Nanobody changes at the surface of a fungal PH domain-containing protein

The target, a PH domain-containing protein from Sordariomycetes: MMKPLYNAFIRTHHITSRKKVQRLRHAAQVLQVDFVMLRFGGAPGLMYVESQSEEAVAEWVAAVHSLRYKDYRCLRKPSPVQAAEFGAQADANIAVERLGDGFHEIYSVAEFGKQIDLRGLRDWWQKAMGYKSE

The starting nanobody, numbered sequentially along its chain: QVQLVESGGRLVQTGGSLRLSCAASGDVSRIYEMGWFRQAPGKEREFVAAINGAGTSKYYADSVAGRFTISRDNAKNTVALQMNSLKPEDTAIYYCAARSSSASSARLVYWGQGTQVTVSS

Backbone model:
């Protein structure tokens, strides 16, 4: 039986605490979250989470909120993924593979956005970031 | 492992209609997206339509939008492609695809063997 993926998207001022990242990695393991990526470093802090378990996504987002990151905003609350990966076009000039399941640190907004594009979520992301009107 | 079996491909006249079906079996619990691709002789395989697990979320290539409809039957683990207003340019082998999450950290795409659709002038 085909079931949805659920995702969420969070922005903070920055992500620079190794202690907080380790707690989020541990939370993802305990909750059995399928995929997390975060952009480590100065502004902006970005986090994306995805799982077939809606509860796992919601609980992981709650864990992020509890860590009191500066300027925390959940730009896209836990919800079913409304995009298709089939038909998504990859930039032919960039040899970037879709990251597999797991917990990933990314160090640039461009690389983070590329992973979003590969999931067919470019429009969703641009709206969430405020680059495009709702 | 997931197995996909397409059916319904045949010869039809221009302007006609045809319904393709794809049955998924095996470990179907981790499938989160299914779709249709097609490949004409001498051309690369191209996206046609997709449906995801978020209910009625449906996506189409520009070349088929308004003419083709993807749908699913959850009780039978099948997806269908209703093709209306068929043109000779729609002649191709049509492939069902399924995208699955994996506990081994890999996302897998499964392909059917294909079904031939031929649209005569």
């Amino acid at each position: 039986m085909m079931k949805p993926l659920y995702n969420a998207f969070i922005r903070t001022h920055h992500i620079t605490s190794r202690k907080k990242v380790q707690r989020l990695r541990h939370a993802a393991q305990v909750l059995q979250v399928d995929f997390v990526m975060l952009r480590f470093g100065g502004a902006p802090g970005l986090m994306y989470v995805e799982s077939q378990s809606e509860e796992a996504v919601a609980e992981w987002v709650a864990a992020v909120h509890s860590l009191r990151y500066k300027d925390y905003r959940c730009l896209r609350k836990p919800s079913p993924v409304q995009a298709a990966e089939f038909g998504a076009q990859a930039d032919a000039n960039i040899a970037v593979e879709r990251l597999g399941d797991g917990f990933h640190e990314i160090y640039s907004v461009a690389e983070f956005g590329k992973q979003i594009d590969l999931r067919g979520l470019r429009d969703w992301w641009q709206k969430a970031m405020g680059y495009k009107s709702e | 492992q997931v197995q996909l079996v397409e059916s319904g491909g045949r010869l039809v006249q221009t302007g006609g209609s045809l319904r393709l079906s794809c049955a998924a079996s095996g470990d179907v619990s981790r499938i989160y997206e299914m779709g249709w691709f097609r490949q004409a002789p001498g051309k690369e395989r191209e996206f046609v339509a997709a449906i995801n697990g978020a209910g009625t979320s449906k996506y189409y290539a520009d070349s088929v939008a308004g003419r083709f409809t993807i749908s699913r039957d959850n009780a039978k683990n099948t997806v269908a492609l209703q093709m209306n207003s068929l043109k000779p340019e729609d002649t191709a082998i049509y492939y069902c695809a399924a995208r699955s999450s994996s506990a081994s950290s890999a996302r897998l795409v499964y392909w059917g063997q294909g079904t031939q659709v031929t649209v005569s002038s």

All structures and binding effects here are computed predictions, not laboratory measurements.

1. How does R30H+Y59V compare with the starting binder? In CDR1, R30 forms a salt bridge with target D34; in CDR2, Y59 rests on target A83 and A84 and hydrogen-bonds to the Q82 and A83 backbone. Prediction: The mutant ranks better and becomes the reference. H30 only grazes target Q52, V59 keeps the A83 contact, and binder S29 gains a backbone hydrogen bond to Q52. The lost polar contacts appear dispensable, though neither change can be credited alone.

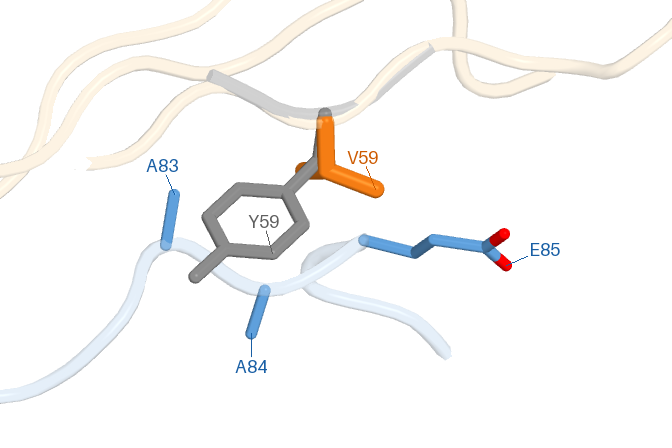
Y59V beside target A83, A84 and E85, with the old side chain gray, the new one orange and target residues blue. Throughout, dashed lines are the polar contacts of just the one model drawn; the text goes by what most predictions agree on, which may be fewer bonds.

2. What does G35T+V59T do? Binder G35 just reaches target F86, while V59 lies against target A83. Prediction: It is expected to be a much weaker binder, with no reliable placement on the target. Threonine may crowd the space that glycine leaves for the phenylalanine ring.

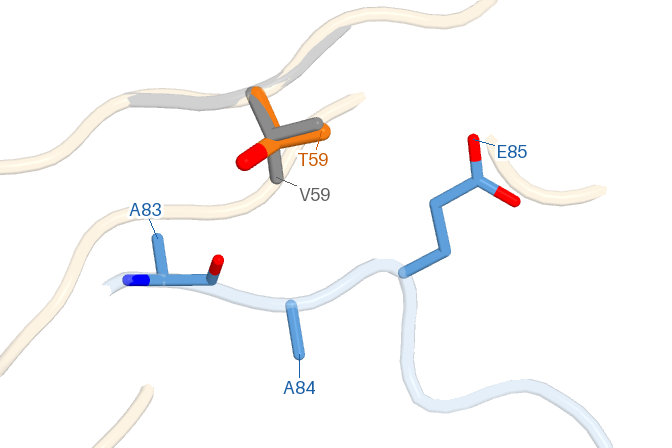
V59T overlaid on the reference pose near target A83, A84 and E85.

3. What happens with V59H+R99H? V59 contacts target A83, and R99 in CDR3 leans on target F86. Prediction: The pair is computed to be strongly unfavorable, and the complex is uncertain. Histidine may lack arginine's reach, but either change could be responsible.

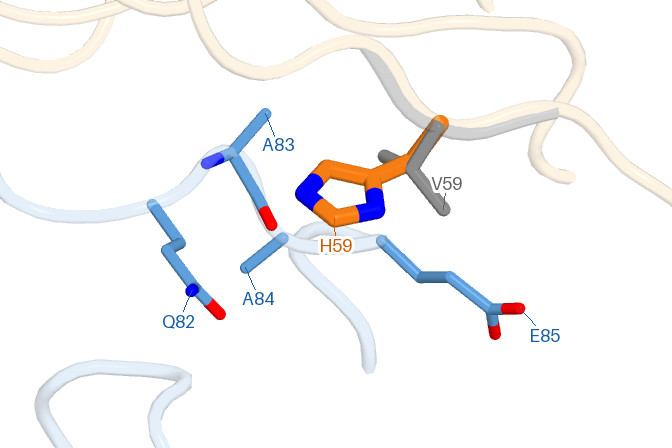
V59H overlaid on the reference pose near target Q82 to E85.

4. How does H30Y+L108V fare? H30 brushes target Q52, and L108 in CDR3 nestles against target A95 and R98. Prediction: This mutant ranks far worse and finds no convincing binding mode. The shorter valine may fail to reach the patch that leucine covers.

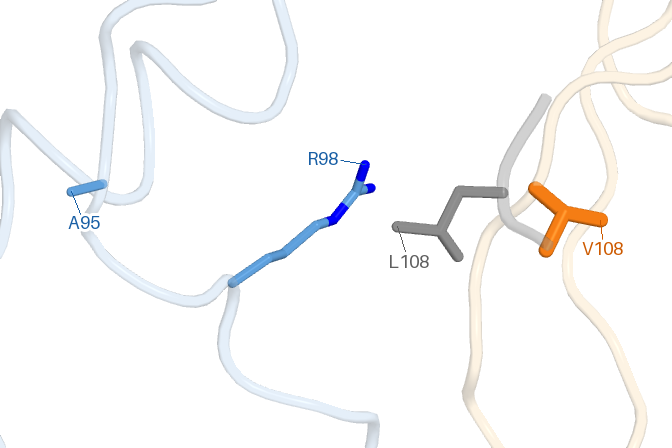
L108V with target A95 and R98.

5. What about V28T+M34S+V59Y+S101G? Binder V28, M34, V59 and S101 touch target M1, M2, A83 and L5, respectively. Prediction: It is a much poorer predicted binder. T28 adds a hydrogen bond to the target M1 backbone and Y59 spreads over A83 to E85, but S34 hardly reaches M2 and G101 leaves L5. The lost packing may outweigh the gains.

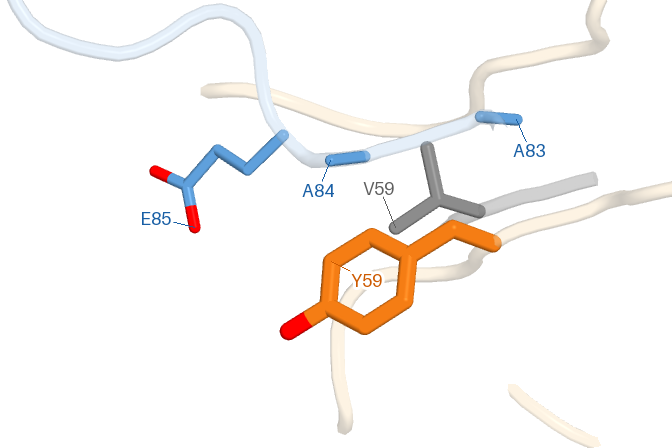
V59Y with target A83, A84 and E85.

6. What is the effect of A50F+A98S? Binder A50 in CDR2 skims target A83, A84 and F86, and binder A98 in CDR3 skims F86. Prediction: The combination is predicted to be highly deleterious, leaving no dependable pose. A ring at position 50 may fill space the target loop needs.

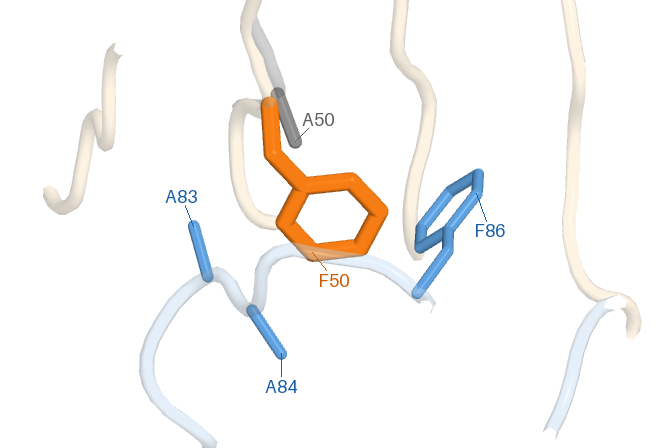
A50F overlaid on the reference pose near target A83, A84 and F86.

7. Where does A97F+S101N stand? In CDR3, A97 supports target F86 and S101 meets target L5. Prediction: It ranks far below the reference, and its docking is unresolved. Phenylalanine at 97 plausibly competes with target F86 for room, although N101 may also contribute.

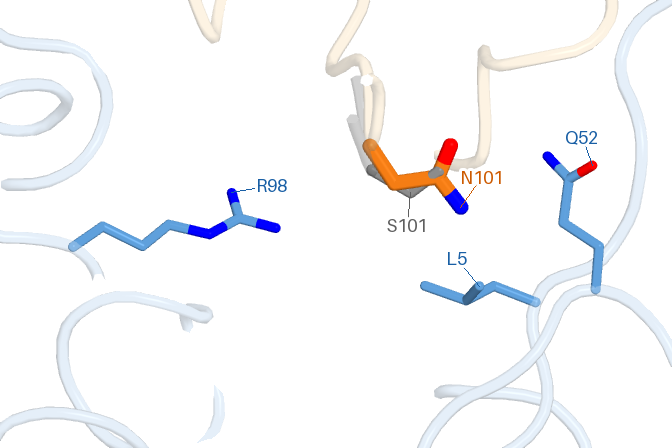
S101N overlaid on the reference pose near target L5, Q52 and R98.

8. What follows from A54Q+T56I? In CDR2, A54 sits against target P4 and P80, and T56 lightly touches P80. Prediction: The mutant is expected to be a weaker binder. Q54 retains both prolines, I56 has no lasting target contact, and binder L108 picks up target I94. These contacts do not clearly explain the decline.

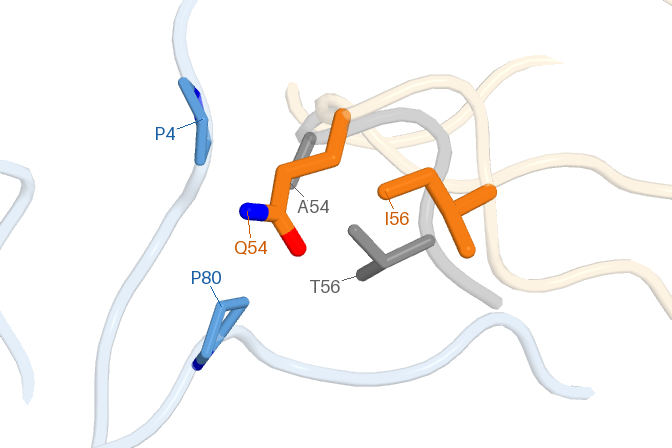
A54Q+T56I with target P4 and P80.

9. How does H30L+L108I compare? H30 grazes target Q52, while L108 covers target A95 and R98. Prediction: It ranks much worse. L30 still grazes Q52, but I108 loses its hold and the pose shifts, bringing binder E33 near the like-charged target E85. Isoleucine, like valine, branches close to the backbone, which may be the wrong shape here.

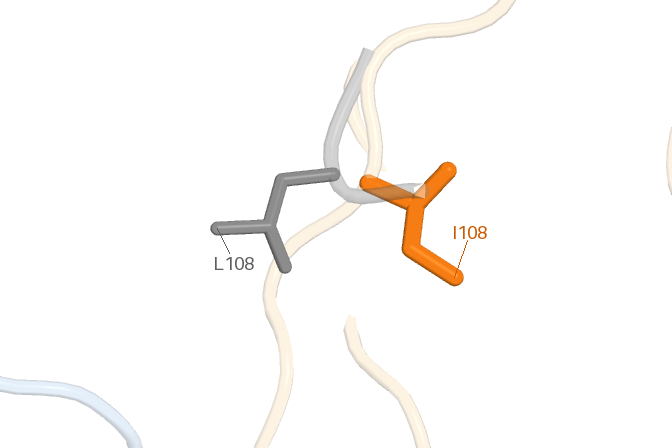
L108I, with no target residue close enough to draw.

10. What does V28T+H30R+M34V+T56D bring? V28 contacts target M1, H30 skims Q52, M34 contacts M2, and T56 skims P80. Prediction: The set is computed to be favorable and becomes the reference. R30 forms a salt bridge with target D101, and V34 meets both methionines, while T28 and D56 touch the target only lightly. Target M1 also gains packing with binder C22 and V79 and a backbone hydrogen bond to binder N77. Charge pairing and a snugger target N-terminus may both help.

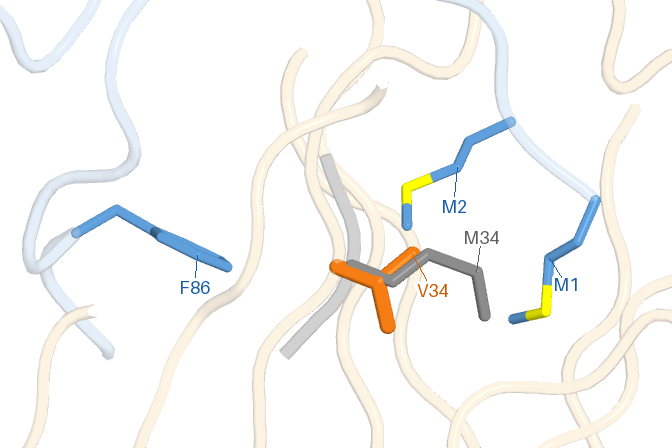
M34V with target M1, M2 and F86.

11. What happens with N52R+L108V? N52 in CDR2 hydrogen-bonds to the target V81 backbone and touches A83; L108 lies across target I94, A95 and R98. Prediction: This is a far poorer predicted binder. R52 bonds to the A83 backbone instead, binder Y32 loses target V81, and V108 makes no stable contact. Leucine again appears the better fit at 108.

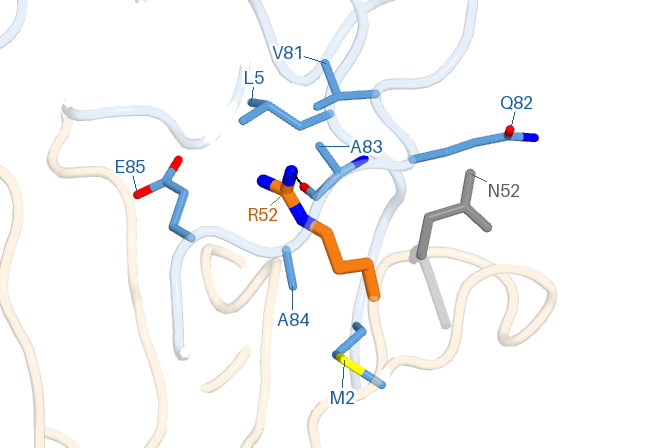
N52R with nearby target residues, including V81, Q82 and A83.

12. How does S57I+R99L fare? S57 touches target Q82 and A83 and hydrogen-bonds to the A83 backbone, while R99 flanks target F86. Prediction: The pair is predicted to be deleterious. The pose moves, I57 keeps the packing without the hydrogen bond, and L99 meets target E85 and F86. Nonpolar bulk seems a poor exchange for side chains that can bond to the target.

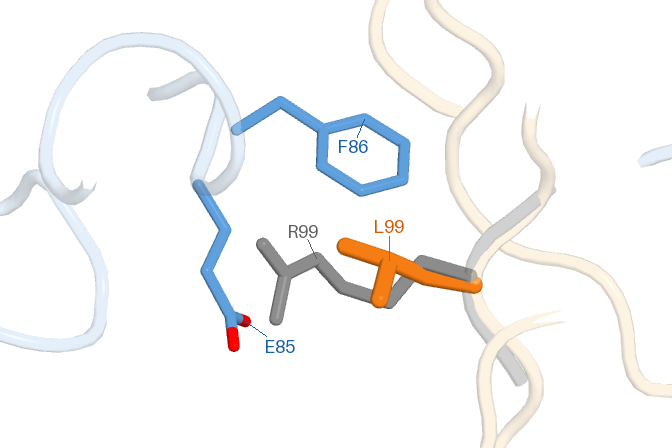
R99L with target E85 and F86.

13. What about R30L+Y32T+G35S+S105A? R30 pairs with target D101, and Y32 contacts target L5 and V81 and hydrogen-bonds to the R119 backbone. G35 brushes target F86; S105 has no consistent partner. Prediction: The mutant ranks far worse, without a trustworthy pose. Removing both a charge and an aromatic ring probably undermines CDR1, and position 35 may again be crowded.

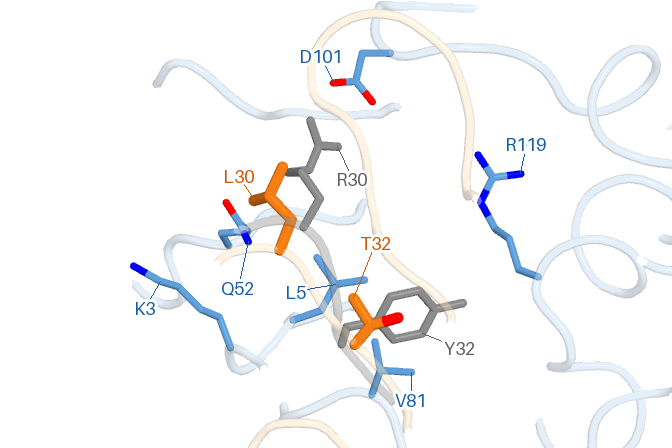
Y32T and R30L overlaid on the reference pose near target residues including L5, V81, D101 and R119.

14. What does V34M+G53A+V59Y+A103S do? V34 contacts target M1 and M2, G53 skims M2 to P4, V59 meets A83 and A84, and A103 meets G100 and D101. Prediction: It is expected to be a much weaker binder. A53 packs more closely and Y59 regains its hydrogen bonds, but S103 disengages and target M1 loses binder C22, A24, M34 and V79. The longer methionine may displace the target's N-terminus.

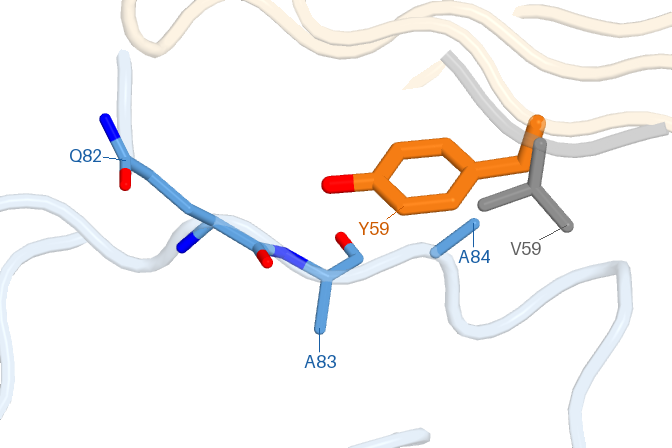
V59Y with target Q82, A83 and A84.

15. What results from Y32L+N52S? Y32 spans target L5 and V81 and bonds to the R119 backbone, while N52 bonds to the V81 backbone and touches A83. Prediction: The pair is computed to be very unfavorable, with no settled binding mode. Leucine lacks the tyrosine hydroxyl and serine is shorter than asparagine, so both links may be lost.

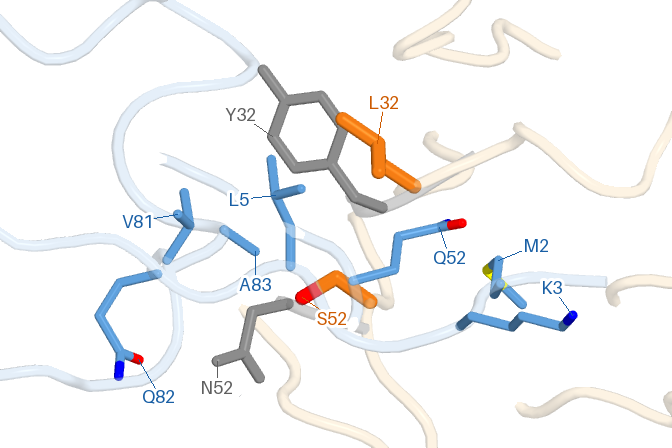
Y32L+N52S with nearby target residues, including L5, V81 and A83.

16. How does I31V+E33S compare? I31 touches target M2 and shares a backbone hydrogen bond with K3; E33 contacts target A83 and F86 and bonds to the A84 backbone. Prediction: It is a better predicted binder and becomes the reference. V31 keeps M2, S33 keeps the A84 bond, and binder R99 gains hydrogen bonds to the target E85 and L118 backbone. Removing glutamate may free R99 and ease repulsion near E85, though the changes are not separated.

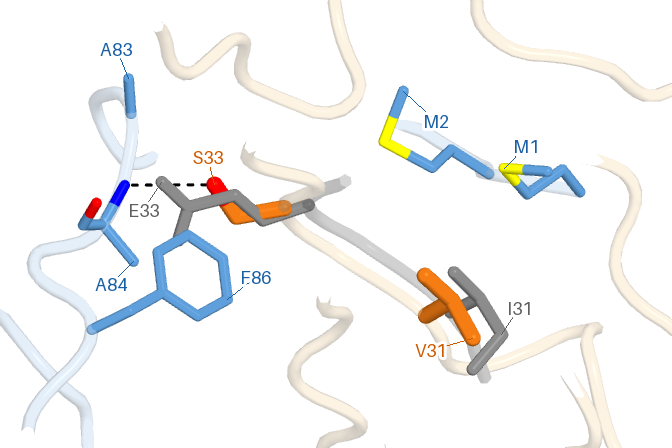
E33S+I31V with target M1, M2, A83, A84 and F86.

The best design is mutant 16, which ranks far above the start and has a confidently modelled interface. Its net changes are V28T+I31V+E33S+M34V+T56D+Y59V: QVQLVESGGRLVQTGGSLRLSCAASGDTSRVYSVGWFRQAPGKEREFVAAINGAGDSKVYADSVAGRFTISRDNAKNTVALQMNSLKPEDTAIYYCAARSSSASSARLVYWGQGTQVTVSS

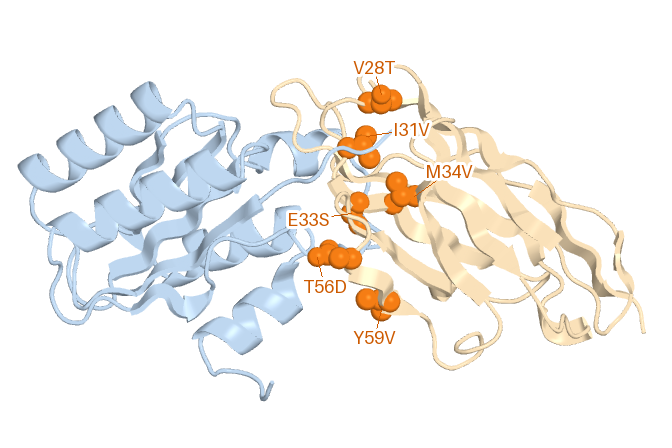
The final complex, with the target pale blue, the binder pale orange and changed side chains as orange spheres.

What does this target want from a binder? Since every mutant combines changes, the preferences are inferences. The predictions favor a nonpolar seat for target F86, built from binder F37, A97, V109 and the stem of R99, with small residues at 35, 50 and 97. The backbone of the target's V81 to E85 loop suits hydrogen-bonding side chains: binder S33, N52, S57 and R99. Target M2 suits compact valines at 31 and 34, while binder R72 and N77 bond to the N-terminal backbone. Binder Y32 supplies a ring for target L5 and V81, R30 a positive charge for D101, and L108 a well-shaped hydrophobe for A95, R98 and L118.

The predictions argue against crowding target F86, using valine or isoleucine at binder position 108, or replacing Y32, N52 or R99. They also lean toward valine over tyrosine at 59, a reminder that more contacts need not mean better predicted binding.